# Shaping a nanobody against a DUF4258 protein

Our target was a DUF4258 domain-containing protein from Sphingomonadaceae. Its site joined a helical stretch, two strands and a loop, and offered a mix of charged and hydrophobic side chains.

Target sequence: MIGTHYAVNAPMTNHALCRQQQRSIPQAVIDALLDFGERRPAGDGAESVYFTKRTWRRFASYVGVAVKGFERYRSCYVIEARDGTIVTAAFRH

Starting nanobody: QVQLVEYGGGSVQAGGYLRLSCVASGSISGLRYMGWYRQAPGKERELVASIRSNGYTYYADSVKGRFTISRDNAKNTVYLQMNSLKPEDTAVYYCAAIPRLGTNVKYWGQGTQVTVSS

Computed backbone of the complex, before any changes:
């Protein structure tokens, strides 16, 4: 349906690699990170959002056995701009 | 689809207060982010404050300590309490939202004017 009507000539980011990783990470994982994840400043008003042992445990408790389908994404994080835009969704090294 | 309507704008003297409301039609539970933005004449629209579905909030430095964003899920409403208003807060204020499946703002209100006189 869309394109990203501002990604063509003035992308919200210049990180094509980050967009490729975002496409490989399910939106449900991003939603879980935003709802449960720990947040740390990442510069320029953005925040890094990621699972710790504690926040993963809270998430797992919330979804129950369904968490098994999420385990490979436990190392994922997002960078959220101050306006809520998801700038990056990627795996931690 | 979600429609957002802002209420509560108006004119006040410097040092005064206003409370803005943003009422969402449809289910607010499908929104992971709601925010207040403002745009003064000749300037770009800027984020003022935002609130996530889990209650996490964010404030621009220029309003921190003076403005408070809050959410009432039962009323499908987000509020912006604006205290200690200054002439530079004069702008059209817009409510905005990101749905759970979205990566950026998808819904905008039509805006409400706030004017602060010195």
């Amino acid at each position: 349906m869309i394109g990203t009507h501002y990604a063509v000539n003035a992308p919200m980011t210049n990180h094509a690699l980050c967009r490729q990783q975002q496409r490989s990470i399910p939106q449900a994982v991003i939603d879980a990170l935003l709802d449960f994840g720990e947040r740390r400043p990442a510069g320029d008003g953005a925040e890094s959002v990621y699972f710790t042992k504690r926040t993963w445990r809270r998430f797992a408790s919330y979804v129950g056995v369904a968490v098994k389908g999420f385990e490979r994404y436990r190392s994922c994080y997002v960078i959220e701009a101050r306006d809520g835009t998801i700038v990056t969704a990627a795996f931690r090294h | 689809q979600v429609q957002l309507v802002e209420y509560g704008g108006g004119s006040v003297q410097a040092g005064g207060y206003l409370r803005l409301s943003c009422v969402a039609s449809g289910s607010i539970s499908g929104l992971r982010y709601m925010g207040w933005y403002r745009q003064a004449p000749g300037k770009e629209r800027e984020l003022v404050a935002s609130i996530r579905s889990n209650g996490y909030t964010y404030y621009a430095d220029s309003v921190k300590g003076r403005f408070t964003i809050s959410r009432d899920n039962a009323k499908n409403t987000v509020y912006l309490q604006m205290n200690s208003l200054k002439p530079e807060d004069t702008a059209v204020y817009y409510c905005a939202a990101i749905p759970r499946l979205g990566t950026n703002v998808k819904y905008w209100g039509q805006g409400t004017q706030v004017t602060v006189s010195s």

Numbering runs sequentially along each chain, without an antibody scheme. Every structure and outcome here was computed, so binding was predicted by a model and never measured. Each variant was compared with its parent, the best design up to that point.

## 1. S50R

We began with S50R in CDR2, and predicted binding was reduced. The binder's Ser50 had only grazed target Arg82. A long, positive side chain there may have crowded or repelled that arginine, but the variant could not be placed confidently on the target.

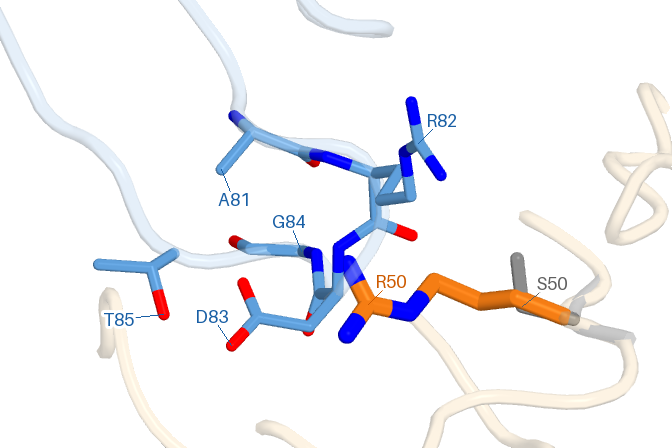
S50R near target Arg82 and Asp83, with the old side chain gray, the new one orange and target residues blue. In every panel, a dashed line is a polar contact in that particular model; the text goes by what most predictions agree on, which may be fewer bonds.

## 2. R32Q and R52K

R32Q in CDR1 with R52K in CDR2 came out behind in the prediction. Both arginines had formed salt bridges with target Glu80, and Arg32 also lay against target Leu34 and Ile86 and hydrogen-bonded to the Gly84 backbone. Glutamine lacks the charge and lysine has fewer hydrogen-bond donors, but with no reliable pose we could not assign blame.

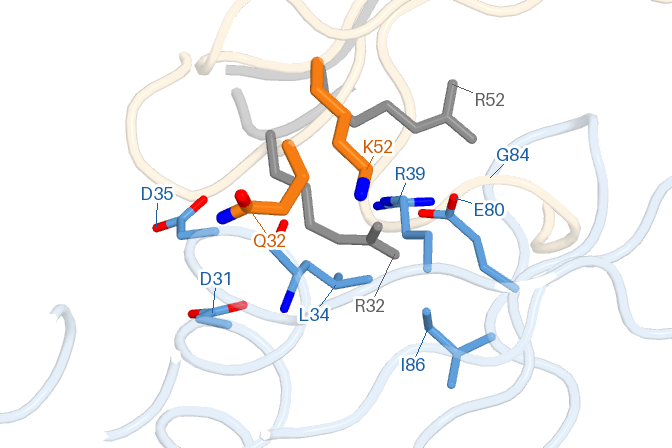
R32Q and R52K with target Leu34, Glu80 and Ile86.

## 3. Y33G

With Y33G in CDR1, predicted binding was reduced. The binder's Tyr33 had rested on Asp83 and Gly84 of the target loop, hydrogen-bonding to the Asp83 backbone. The variant's placement was uncertain, but removing the ring probably left that loop uncovered.

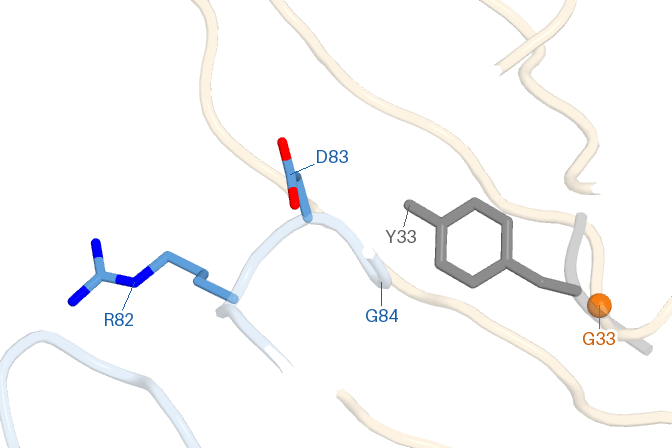
Y33G beside target Asp83 and Gly84.

## 4. S53P and N54I

The CDR2 pair S53P and N54I fell behind the parent in the prediction. Ser53 had hydrogen-bonded to target Asp35, and Asn54 to the backbone of target Leu34 and Asp35. Neither new side chain can make such bonds, a plausible explanation, although no dependable pose emerged.

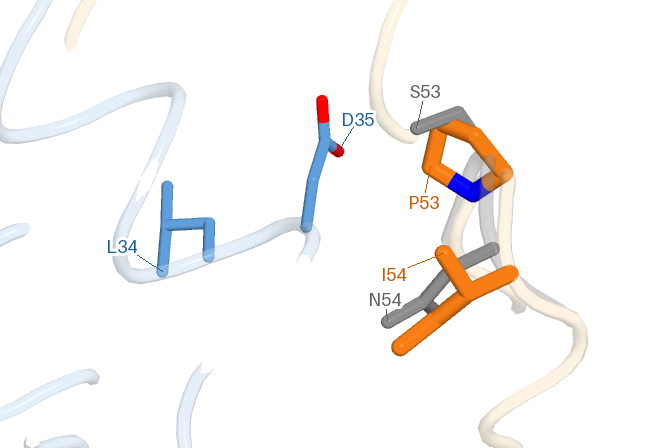
S53P and N54I near target Leu34 and Asp35.

## 5. T103Y

T103Y in CDR3 improved predicted binding. Thr103 had made a backbone-to-backbone hydrogen bond with target Ile86. Tyrosine kept that bond and added packing against target Gln27, Ile30 and Ile86, so its ring seemed to cover a partly hydrophobic patch beyond threonine's reach. This variant became the parent.

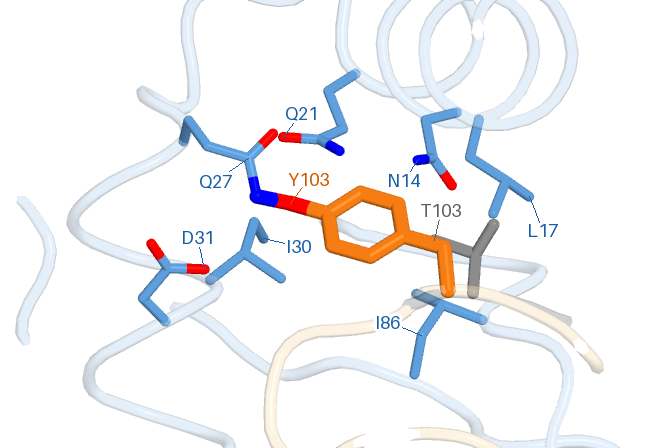
T103Y with target Gln27, Ile30 and Ile86.

## 6. Y58G and V105P

Predicted binding was greatly reduced by Y58G in CDR2 together with V105P in CDR3. Tyr58 had leaned on target Arg82 and hydrogen-bonded to it, while Val105 only brushed target Asp83. Glycine offered no replacement contact, and proline may have distorted CDR3. No trustworthy pose was available to separate these possibilities.

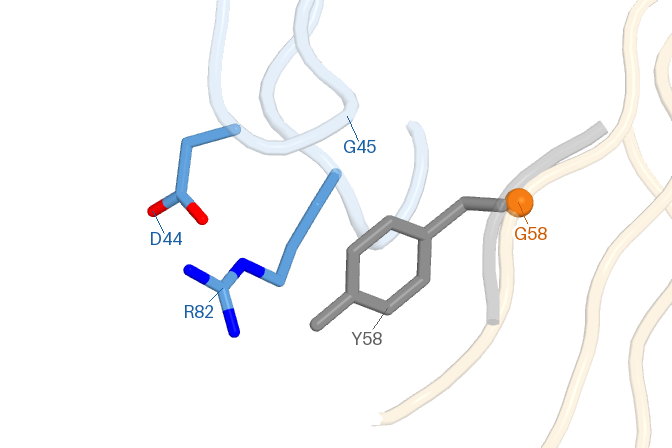
Y58G near target Gly45 and Arg82.

## 7. Y33Q and Y56F

Y33Q with the CDR2 mutation Y56F came out far behind in the prediction. In this parent, Tyr33 packed against target Asp83 and Gly84, and Tyr56 against target Glu47. One position lost its ring and the other its hydroxyl. Either could have mattered, and the model did not settle on a pose.

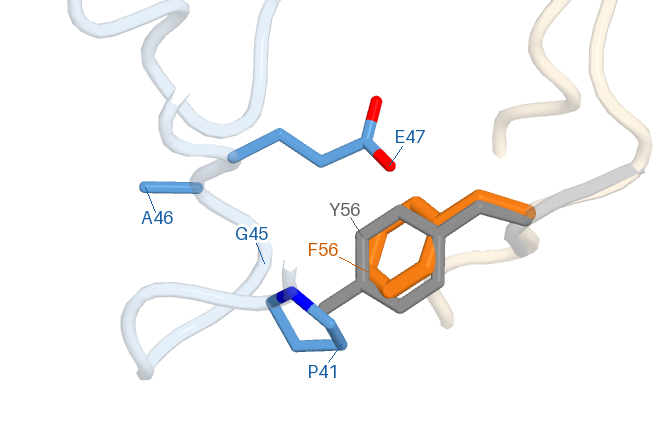
Y56F near target Gly45 and Glu47.

## 8. Y58K

Y58K left predicted binding essentially unchanged. The binder shifted, and position 58 gave up target Arg82 to contact target Glu47 and hydrogen-bond to the Gly45 backbone. The binder's framework Tyr37 also gained packing and a hydrogen bond with target Asp83. It looked like an even trade, and the parent stayed.

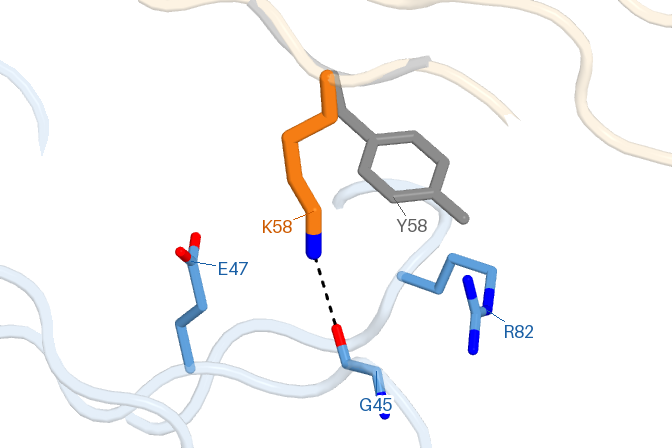
Y58K among target Gly45, Glu47 and Arg82.

## 9. Y33H and N104V

When Y33H was paired with N104V in CDR3, predicted binding was sharply reduced. Tyr33 had covered target Asp83 and Gly84, and Asn104 had touched target Thr85. Histidine's smaller, more polar ring or valine's branching might have suited that loop poorly, but the pose was too uncertain to tell.

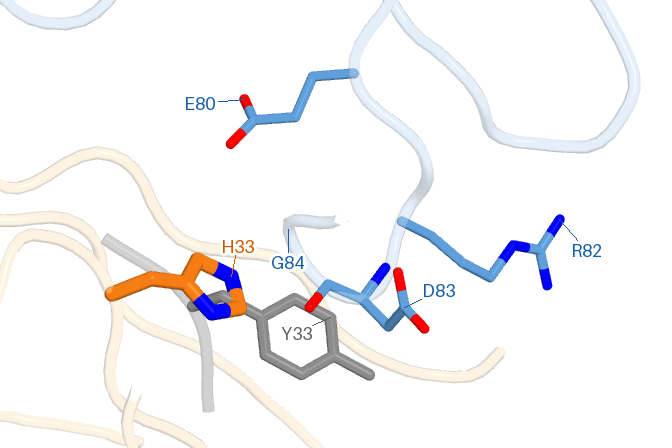
Y33H beside target Asp83 and Gly84.

## 10. Y33F

Y33F came out ahead in the prediction. Phenylalanine packed on target Asp83 and Gly84 as tyrosine had, while the pose shifted and the binder's Tyr103 lost touch with target Ile30. These contacts did not explain the gain, though they suggested that the hydroxyl was dispensable. We now had a parent carrying Y33F and T103Y.

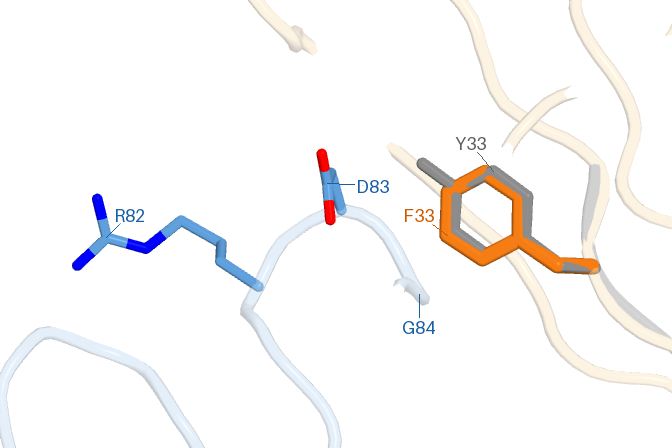
Y33F against target Asp83 and Gly84.

## 11. F33I and I98N

F33I plus I98N in CDR3 left predicted binding much reduced. Phe33 and Ile98 had both pressed on target Gly84, with Phe33 also covering target Asp83. Glycine exposes its backbone to close packing, which a branched replacement for the ring and a polar one for Ile98 may have spoiled. The variant had no convincing pose to confirm this.

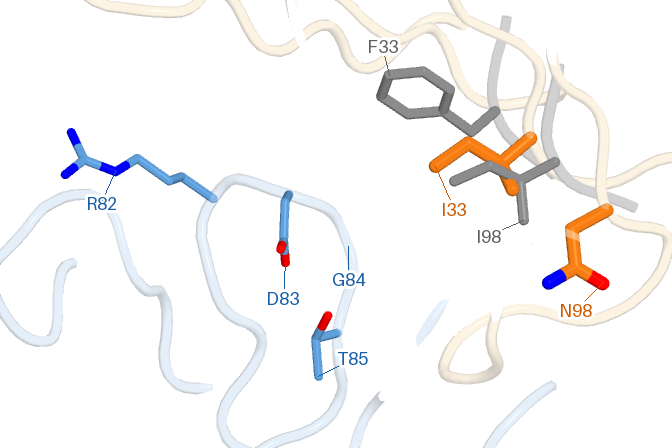
F33I and I98N near target Asp83, Gly84 and Thr85.

## 12. K106H

For K106H in CDR3, predicted binding was reduced. Lys106 had made no steady contact, whereas histidine packed on target Asp83 and hydrogen-bonded to its backbone. The binder's Asn104 gained a hydrogen bond to the backbone of target Ile86, but Tyr103 lost its own. That rearrangement, or the loss of positive charge near Asp83, may have outweighed the new contacts.

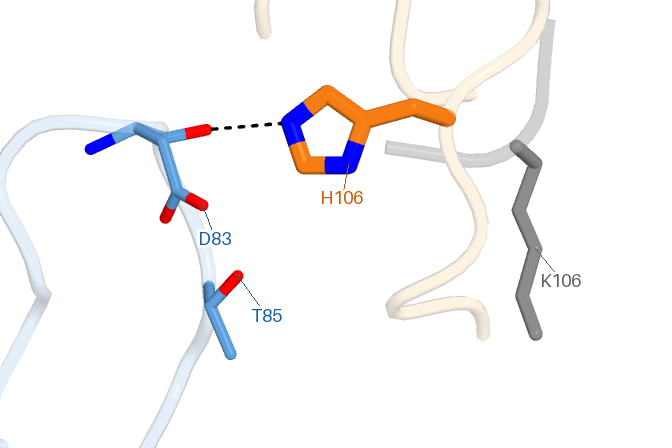
K106H near target Asp83 and Thr85.

## 13. N54K and Y56D

N54K with Y56D finished behind in the prediction. Lys54 kept Asn54's contacts with target Asp35, but lost the bond to the target's Leu34 backbone and sat near the like-charged target Arg58. Asp56 made no steady contact, where tyrosine had packed on target Arg39 and Glu47 and hydrogen-bonded to Glu47.

The binder's Ser53 also lost its bond to target Asp35. Extra packing by Tyr103 on target Gln22, Gln27 and Ile30 apparently could not make up for the CDR2 losses.

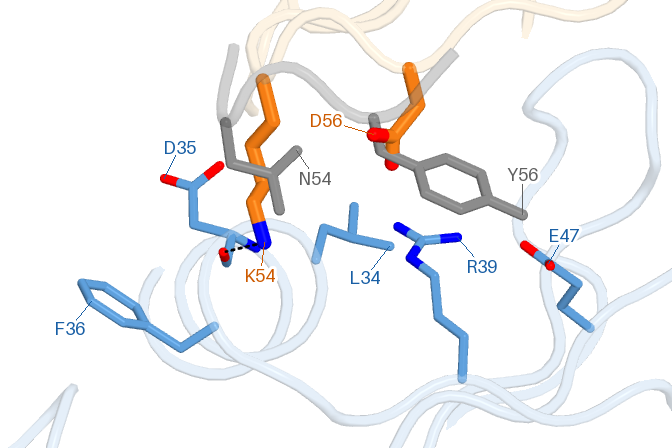
N54K and Y56D with target Leu34, Asp35, Arg39 and Glu47.

## 14. R52T

R52T on its own greatly reduced predicted binding. Arg52 had formed a salt bridge with target Glu80 despite lying near the positive target Arg39, and threonine held no steady contact. The binder's Tyr56 also let go of target Glu47, though Tyr103 gained packing on target Gln27. The long arginine thus seemed to anchor this part of CDR2.

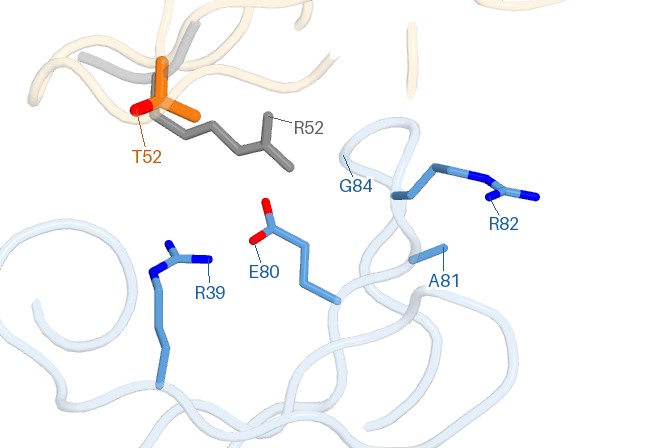
R52T near target Arg39 and Glu80.

## 15. R32Y and Y58K

With R32Y and Y58K together, predicted binding was improved. Tyr32 gave up arginine's salt bridge and its contacts with target Gly84 and Ile86, but packed on target Leu34 and Glu80 and hydrogen-bonded to target Arg39 and Glu80. A neutral hydroxyl can partner with either charge. Lys58 left target Arg82 for a salt bridge with target Glu47 and a bond to the Gly45 backbone.

In the shifted pose, the binder's Tyr103 regained target Ile30 and hydrogen-bonded to target Asp31, and Ile98 replaced Asn104 against target Thr85. Y58K alone had made little difference in an earlier parent, but R32Y was never tested alone, so the credit belonged to the pair. Both were carried forward.

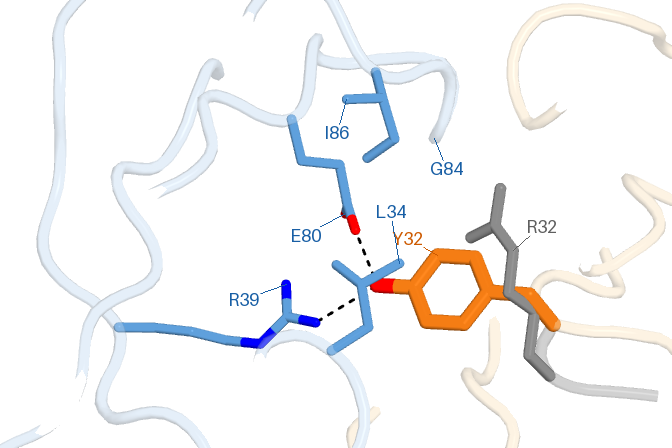
R32Y with target Leu34, Arg39 and Glu80.

## 16. Y56E

Y56E came out a long way behind in the prediction. Tyr56 had spanned target Arg39 and Glu47, hydrogen-bonding to the latter. Glutamate formed a salt bridge with Arg39 but brought its negative charge close to Glu47. The pose shifted, and the binder's Asn54 lost its bonds to the backbone of target Leu34 and Asp35. Repulsion and lost ring packing probably cost more than the salt bridge returned.

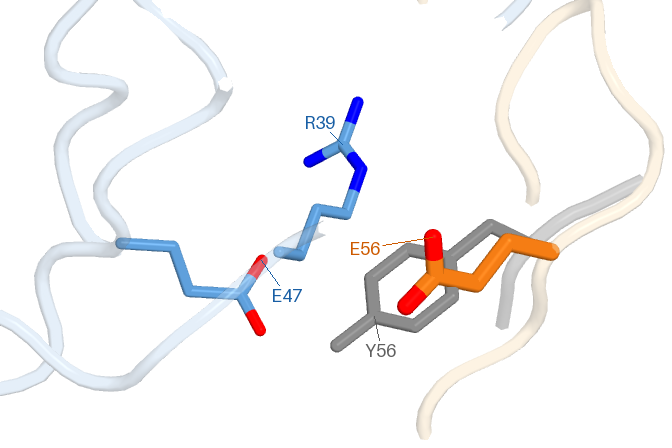
Y56E with target Arg39 and Glu47.

## What this target wanted

The best design combined R32Y, Y33F, Y58K and T103Y. It came out far ahead of the start in the prediction, with a moderately confident modelled interface.

Final nanobody: QVQLVEYGGGSVQAGGYLRLSCVASGSISGLYFMGWYRQAPGKERELVASIRSNGYTKYADSVKGRFTISRDNAKNTVYLQMNSLKPEDTAVYYCAAIPRLGYNVKYWGQGTQVTVSS

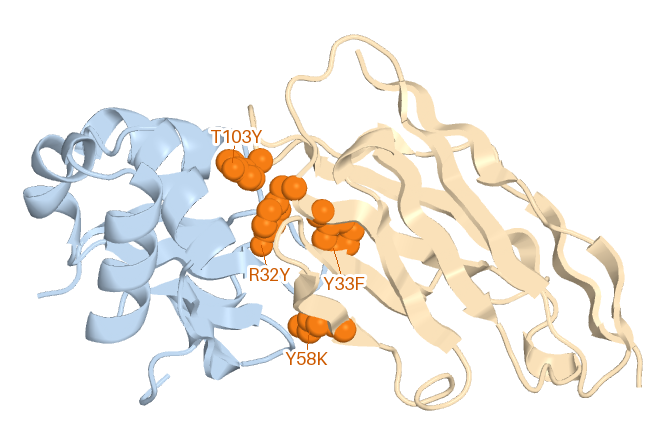
The final complex, with the target pale blue, the binder pale orange and the side chains changed from the start as orange spheres.

The predictions favored aromatic rings at four binder positions: Tyr103 over target Gln27, Ile30, Leu34 and Ile86; Phe33, alongside the hydrophobic Ile98, on the loop around target Gly84; and Tyr32 and Tyr56 where target Arg39 met Glu80 and Glu47.

They also favored long, positive side chains facing the target's acids. In the final model, Arg52 paired with target Glu80, Lys58 with Glu47, Arg100 with Asp35, and Lys106 with Asp83. Asn54 supplied neutral hydrogen bonds to the target backbone, and position 103 kept its backbone bond to target Ile86.

The predictions argued against arginine at binder position 50, removing the ring at 33, a short side chain at 52, an acid at 56 and histidine at 106. Above all, they favored new contacts that left the neighboring anchors in place.